# A nanobody against a Streptomyces DUF2188 domain-containing protein

The nanobody covered a surface of its target, a DUF2188 domain-containing protein from Streptomyces, where a helix lay beside strands and an adjoining loop. Hydrophobic side chains lined the space between helix and strands, with acidic ones along its borders.

Target sequence: MNPTMLDSGMVRRKKEKKRPPWGIPKGIVLLATPEGWRTSVLTESGMLCGRLDVPTNTDPQEARSAAAVMVMELARDFHDTHVEVSWEPPQEPWSWTAQVTLAAESDSPSPDAEG

Starting nanobody: QVQLVESGGGLVQPGGSLRLSCVASGFSFSTSPVSSMGWFRQAPGKEREGLSRISLGSDSSTSYSDSVKGRFTISRDNAKNTVYLQMNSLKPEDTAVYYCARLYWAPLHNPEYAYWGQGTQVTVSS

Co-folded model of the target and the binder:
Amino acid sequence: MNPTMLDSGMVRRKKEKKRPPWGIPKGIVLLATPEGWRTSVLTESGMLCGRLDVPTNTDPQEARSAAAVMVMELARDFHDTHVEVSWEPPQEPWSWTAQVTLAAESDSPSPDAEG
Amino acid sequence: QVQLVESGGGLVQPGGSLRLSCVASGFSFSTSPVSSMGWFRQAPGKEREGLSRISLGSDSSTSYSDSVKGRFTISRDNAKNTVYLQMNSLKPEDTAVYYCARLYWAPLHNPEYAYWGQGTQVTVSS
Repeated sequence: MNPTMLDSGMVRRKKEKKRPPWGIPKGIVLLATPEGWRTSVLTESGMLCGRLDVPTNTDPQEARSAAAVMVMELARDFHDTHVEVSWEPPQEPWSWTAQVTLAAESDSPSPDAEG
Repeated sequence: QVQLVESGGGLVQPGGSLRLSCVASGFSFSTSPVSSMGWFRQAPGKEREGLSRISLGSDSSTSYSDSVKGRFTISRDNAKNTVYLQMNSLKPEDTAVYYCARLYWAPLHNPEYAYWGQGTQVTVSS
């Protein structure tokens, strides 16, 4: 939430951007439990936790794919940012960890038309 | 940029009906295979309460809180990028601000991790 928005009504007709209180995703922990698939998404400024929106009996590979898509959508929706998810080799049969990094893209360009 | 805009709230007598709409922009329901849309409400002095959820996946599965099950129906129209809440048999206790949300987690009890609309007031009064 933007602190400027808390102080008063809308003074600008068009908002340029809005940033959430939590930062860009940096990592994922995915756990298989008897009650479903639990995710923890590490961000620059905190951790988001919840149950992945898939059936409890979803296999681990599908669960990892769903978690990666969810994190990519969070980055796009809240930060207008494209990220990539890289799953690490598992150390335990019920736990998976991924690194989340910015996609290799930076903006650029200025068009110099005259040449 | 995601934007959710609710409409359809207002003043209604007990026993009446209202239909809320939430138009989404910045993403498409048809290309969001692992997300859900939900409806929440917050009455004065109470915590925000999850009411209903509909999956954006192909099966359109739904769930409801006990407080509204049987009276409220969630639905969506992918062509209009809109989710609806049909509210029937309204009671004074349904008076609240109603919010549409894009949900990244199930179940309904983690509202801080959703993308929220601005809300629409529903008032049920004699």

All structures and outcomes here were computed, and remain plausible but untested predictions. Residues are numbered sequentially along each chain, without an antibody numbering scheme.

The binder's third complementarity-determining region (CDR3) initially made most of the contacts. Its Arg102 and Tyr104 faced the target helix, while its Trp105 and Ala106 met the strands. Binder Ser36 in CDR1 and Arg53 in CDR2 engaged target Asp53.

## CDR3 against the strands

W105F made predicted binding much stronger. The binder's tryptophan had hydrogen-bonded to target Thr39 and lain against Val41, Leu48, Gly50, Arg51, Met70 and Leu74. Phenylalanine settled against target Leu48, Cys49, Gly50 and Met70, and a shift in pose brought binder Tyr113 onto target Trp22. The smaller, nonpolar ring probably fitted this hollow well enough to outweigh the lost hydrogen bond. This variant became the running best.

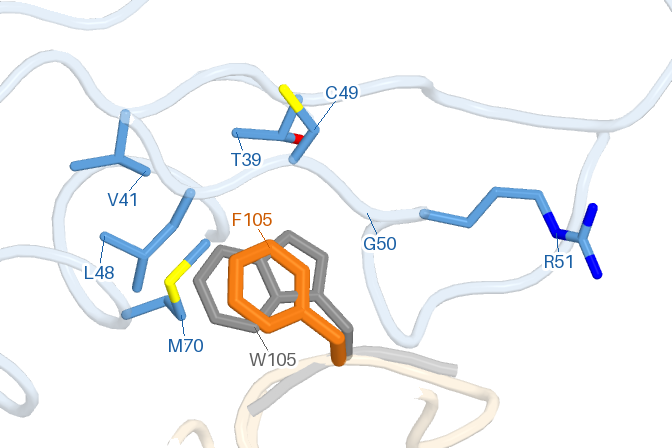
W105F, with the old side chain in gray, the new in orange, and target residues including Thr39, Leu48 and Met70 in blue. Each close-up shows one of several predicted models, with close polar atoms joined by dashes; only those that persist from model to model count as bonds in the text.

Y113A, farther along CDR3, left the modelled interaction essentially unchanged and was not kept. In an adjusted pose, alanine still reached target Trp22 and Leu48, while binder Asn110 gained contact with target Leu48 and a hydrogen bond to the Cys49 backbone. The tyrosine ring appeared dispensable, perhaps because its neighbours compensated.

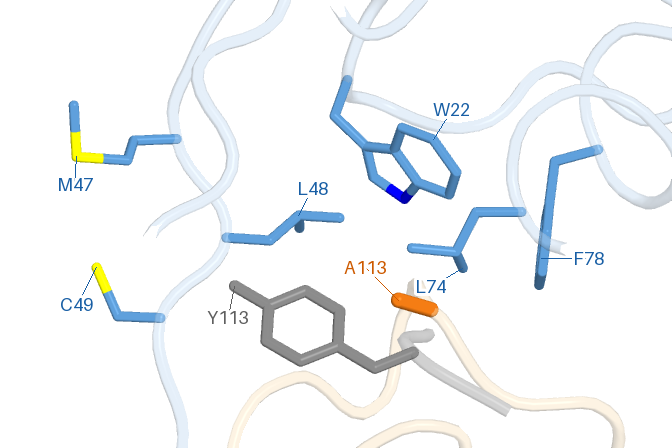
Y113A beside target Trp22, Leu48 and Leu74.

## The helix, the strand edge and the acidic loop

Combining S32R in CDR1 with Y104L in CDR3 gave a large predicted loss. Binder Ser32 had hydrogen-bonded to target Glu73, and binder Tyr104 had rested on target Met70, Glu73, Leu74, Asp77 and Phe78, hydrogen-bonding to Asp77. The variant could not be placed reliably, so its contacts were unknown. Either arginine's bulk or the missing tyrosine could have been responsible.

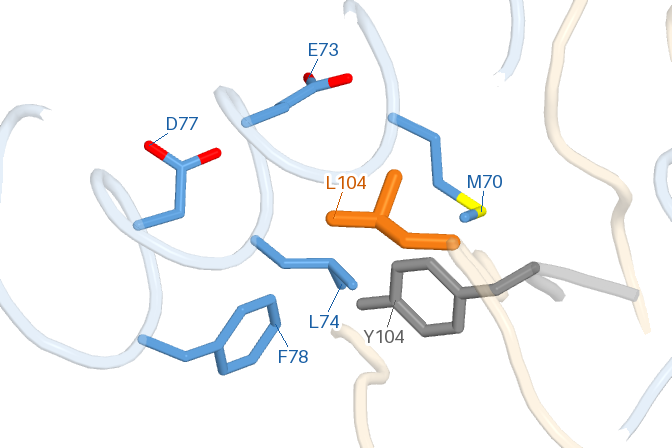
Y104L facing target Met70, Glu73, Leu74, Asp77 and Phe78.

With S36H and F105T, the modelled interaction became much weaker. Binder Ser36 had hydrogen-bonded to target Asp53, and binder Phe105 had occupied the hollow by target Leu48 and Met70. No dependable pose emerged. Histidine may have crowded the loop, or threonine may have been too small and polar for the hollow.

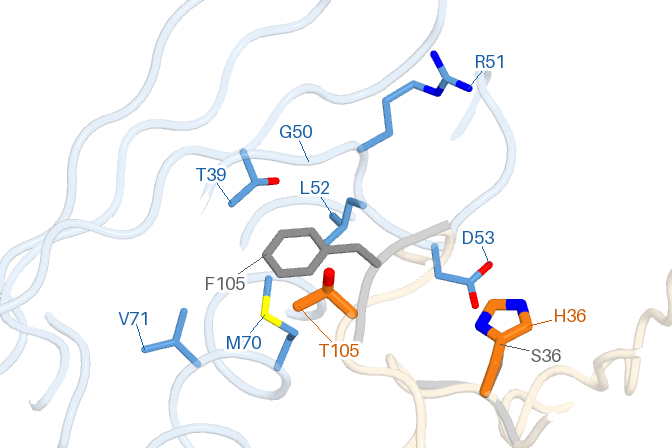
F105T and S36H laid onto the earlier pose, near target Thr39, Asp53 and Met70.

P107N in CDR3 made no appreciable difference to predicted binding, and the running best stood. Proline had only grazed target Arg51, and asparagine likewise skimmed Gly50 and Arg51. Although the pose moved, this peripheral position seemed not to need proline's rigidity.

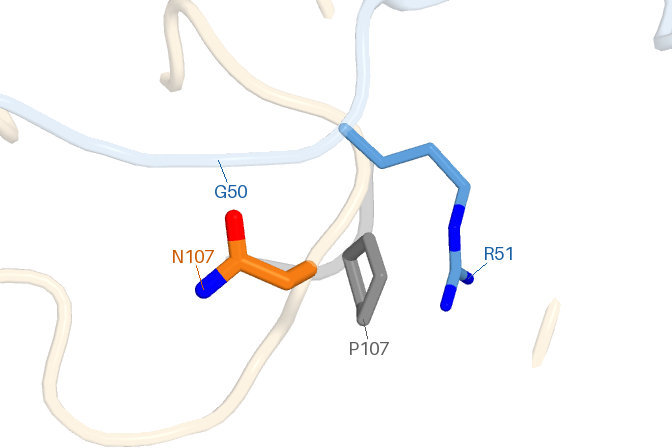
P107N next to target Gly50 and Arg51.

Together, S35E, S36K and Y104P were expected to hurt greatly. The two binder serines had sat by target Asp53, and binder Tyr104 on the helix, but the variant's placement was uncertain. Glutamate might have repelled the aspartate, lysine might have crowded it, and proline both removed an aromatic ring and constrained the backbone. These effects could not be separated.

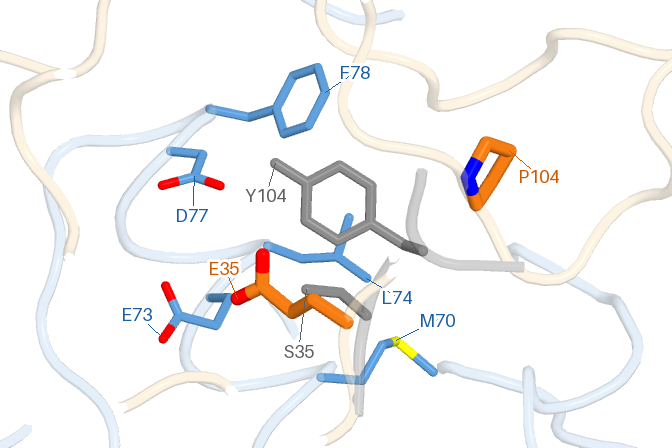
Y104P and S35E overlaid on the earlier pose, with target Met70, Glu73 and Asp77.

The variant carrying S36K, F105Y and A114V had far weaker predicted binding. Its new contacts looked attractive: binder Lys36 formed a salt bridge with target Asp53, and binder Tyr105 hydrogen-bonded to target Thr39 and the backbone of Leu48 and Gly50. Binder residue 114 hardly reached target Phe78 in either form. However, binder Arg53 lost its own salt bridge to target Asp53, and binder Val2 and Val34 lost helix contacts. New polar bonds may bring little when they displace existing ones or require shedding water.

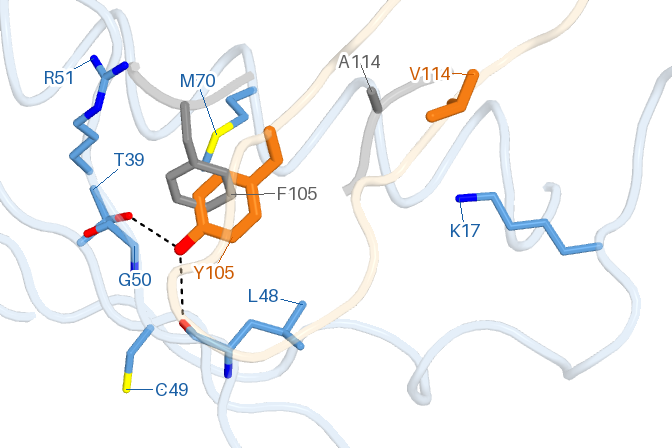
F105Y and A114V, with target residues including Thr39, Leu48 and Gly50.

## The CDR3 flank and the helix face

Pairing E112M with Y113I weakened the modelled interaction sharply. Binder Glu112 had touched target Pro21, and binder Tyr113 had leaned on target Trp22 and Leu48. Without a trustworthy structure for the variant, the contacts offered no explanation.

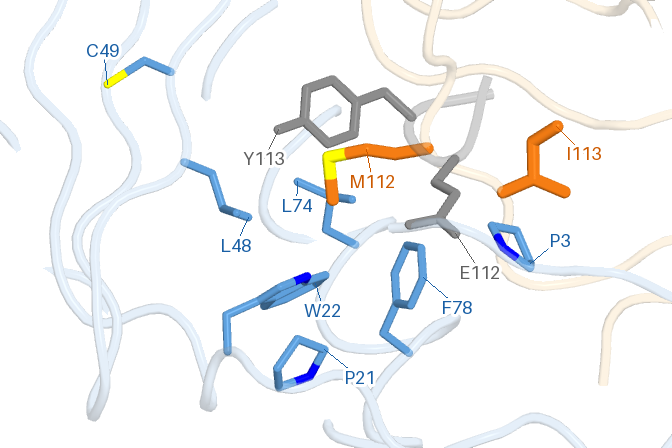
E112M and Y113I near target Pro21, Trp22 and Leu48.

R102V with Y104V produced a large predicted loss. Binder Arg102 had formed salt bridges with target Glu73 and Asp77, beside the helix surface covered by binder Tyr104. No reliable arrangement was found, but short, uncharged valines would presumably replace neither the charge pairing nor the broad ring.

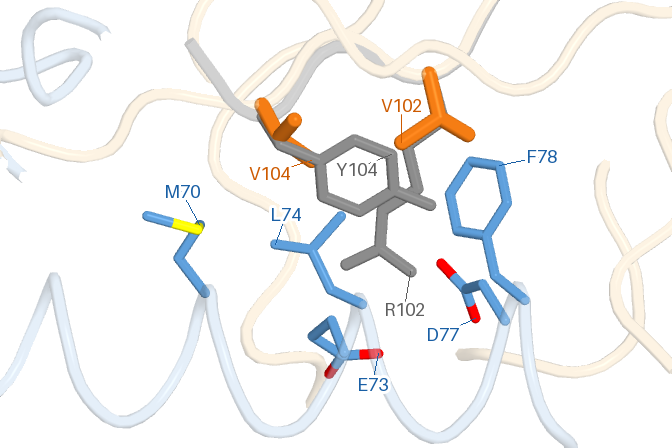
Y104V and R102V superimposed on the earlier pose, by target Glu73, Asp77 and Phe78.

Y104K alone was expected to hurt severely. Lysine might seem a natural partner for target Glu73 and Asp77, yet the variant had no well-defined placement. Tyrosine had also covered the target's hydrophobic Met70, Leu74 and Phe78, which probably suited a ring better than a flexible, charged chain.

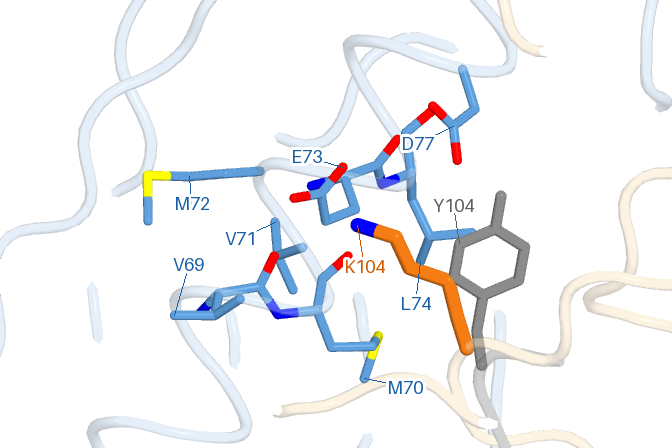
Y104K laid onto the earlier pose, among target Met70, Glu73, Leu74 and Asp77.

On its own, Y113I made predicted binding weaker, so the running best still carried only W105F. Isoleucine retained the contacts with target Trp22 and Leu48, leaving the loss without an obvious cause. Since alanine had been tolerated, isoleucine's branched shape was a likelier problem than the absent ring.

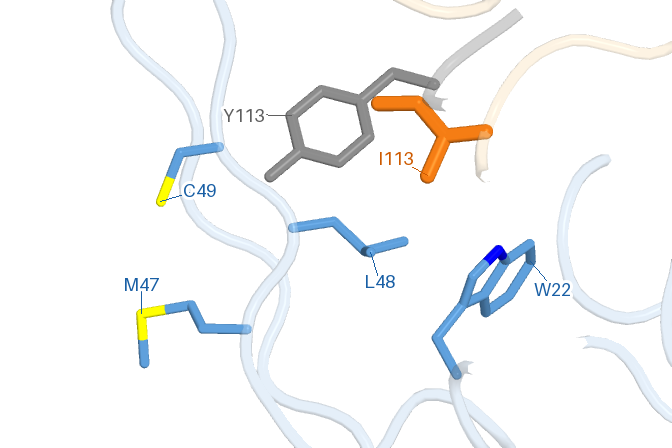
Y113I beside target Trp22, Met47, Leu48 and Cys49.

## CDR1 between loop and helix

V34G with Y113A brought a predicted gain, and both entered the running best. Binder Val34 had rested on target Ala66, Val69 and Met70, whereas glycine made a backbone-to-backbone hydrogen bond with target Asp53. Binder Ser36 and Ser55 also closed against that aspartate, while binder Ala113 kept only glancing contacts. Because Y113A alone had been neutral, the gain probably came from glycine letting CDR1 approach the target loop, though the substitutions may have cooperated.

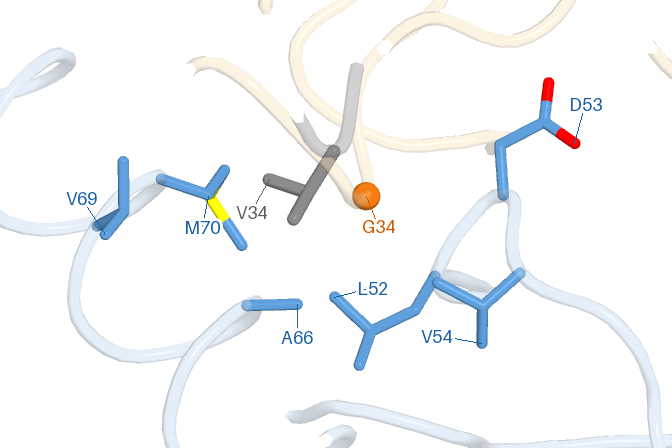
V34G with target Asp53, Ala66, Val69 and Met70.

After S32K, the modelled interaction was much weaker. Serine's hydrogen bond to target Glu73 became a salt bridge, but the pose shifted, separating binder Val2 from target Asp77 and binder Ser55 from target Asp53. A long side chain here may have disturbed the binder's seating, which would also fit the earlier variant containing S32R.

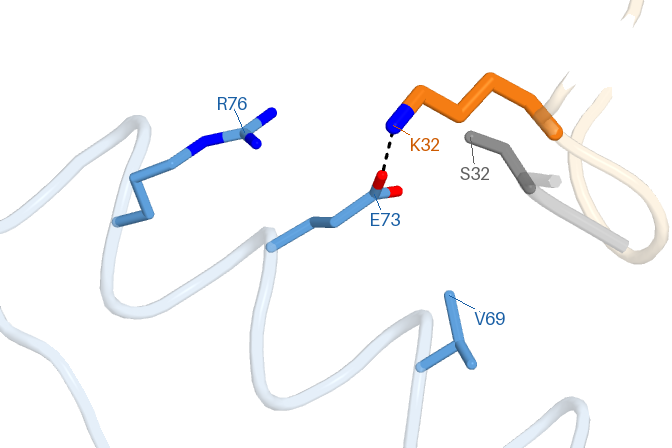
S32K near target Val69, Glu73 and Arg76.

## CDR3 between helix and strands

Y104H led to a large predicted loss. Histidine still touched target Met70 and Leu74, but gave up Glu73, Phe78 and the hydrogen-bonded Asp77. An aromatic ring alone was apparently insufficient without tyrosine's reach and hydroxyl group.

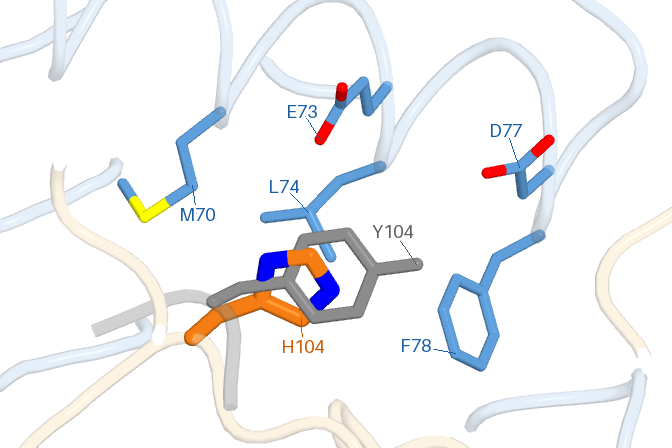
Y104H facing target Met70, Glu73, Leu74, Asp77 and Phe78.

F105L, P107D and N110I together strengthened the modelled interaction and were carried forward. Leucine kept phenylalanine's contacts with target Thr39, Leu48, Cys49, Gly50 and Met70, and binder Ala106 regained contact with target Asp53. Neither binder Asp107 nor Ile110 touched the target consistently, though they may have influenced the shape of CDR3. No single substitution could be credited.

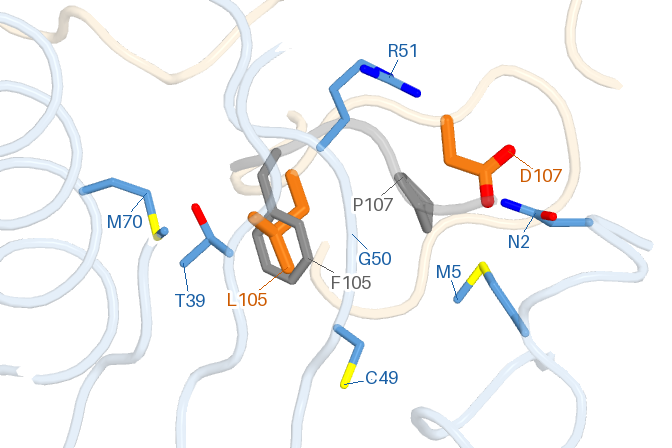
F105L and P107D, with target residues including Thr39, Cys49, Gly50 and Met70.

## The whole interface

The best design overall carried V34G, W105L, P107D, N110I and Y113A relative to the start. Its predicted binding was much stronger, and its interface was modelled with confidence.

Its sequence: QVQLVESGGGLVQPGGSLRLSCVASGFSFSTSPGSSMGWFRQAPGKEREGLSRISLGSDSSTSYSDSVKGRFTISRDNAKNTVYLQMNSLKPEDTAVYYCARLYLADLHIPEAAYWGQGTQVTVSS

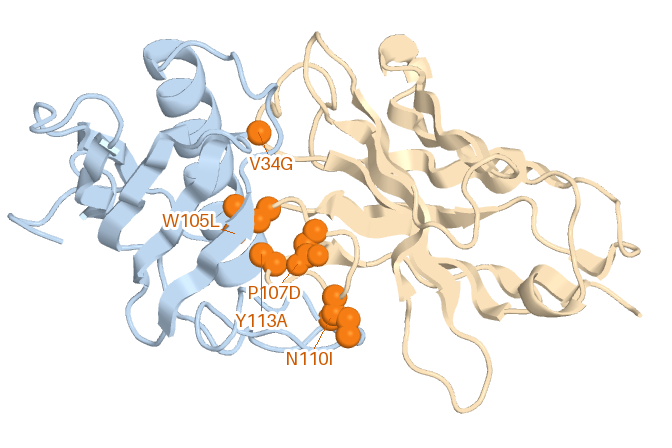
The whole final complex, with the target in pale blue, the binder in pale orange and side chains that differ from the start as orange spheres.

Along the target helix, the predictions favored tyrosine at binder position 104, spanning the hydrophobic patch and hydrogen-bonding to target Asp77. Binder Arg102 paired with the acidic residues alongside, although it was never changed alone. In the hollow by the strands, binder position 105 did best with a nonpolar side chain smaller than tryptophan, either phenylalanine or leucine, next to the backbone hydrogen bond from binder Ala106 to target Arg51.

In CDR1 the predictions favored small residues: Ser32 facing target Glu73, and Gly34 and Ser36 joining binder Arg53 around target Asp53. Alanine sufficed at binder position 113, and position 107 tolerated polar replacements. The predictions argued against replacing binder Tyr104, placing isoleucine at 113 or a long basic residue at 32 and, less certainly, enlarging 36 or making 105 polar. A new salt bridge was no reason to keep a variant if it cost the surrounding fit.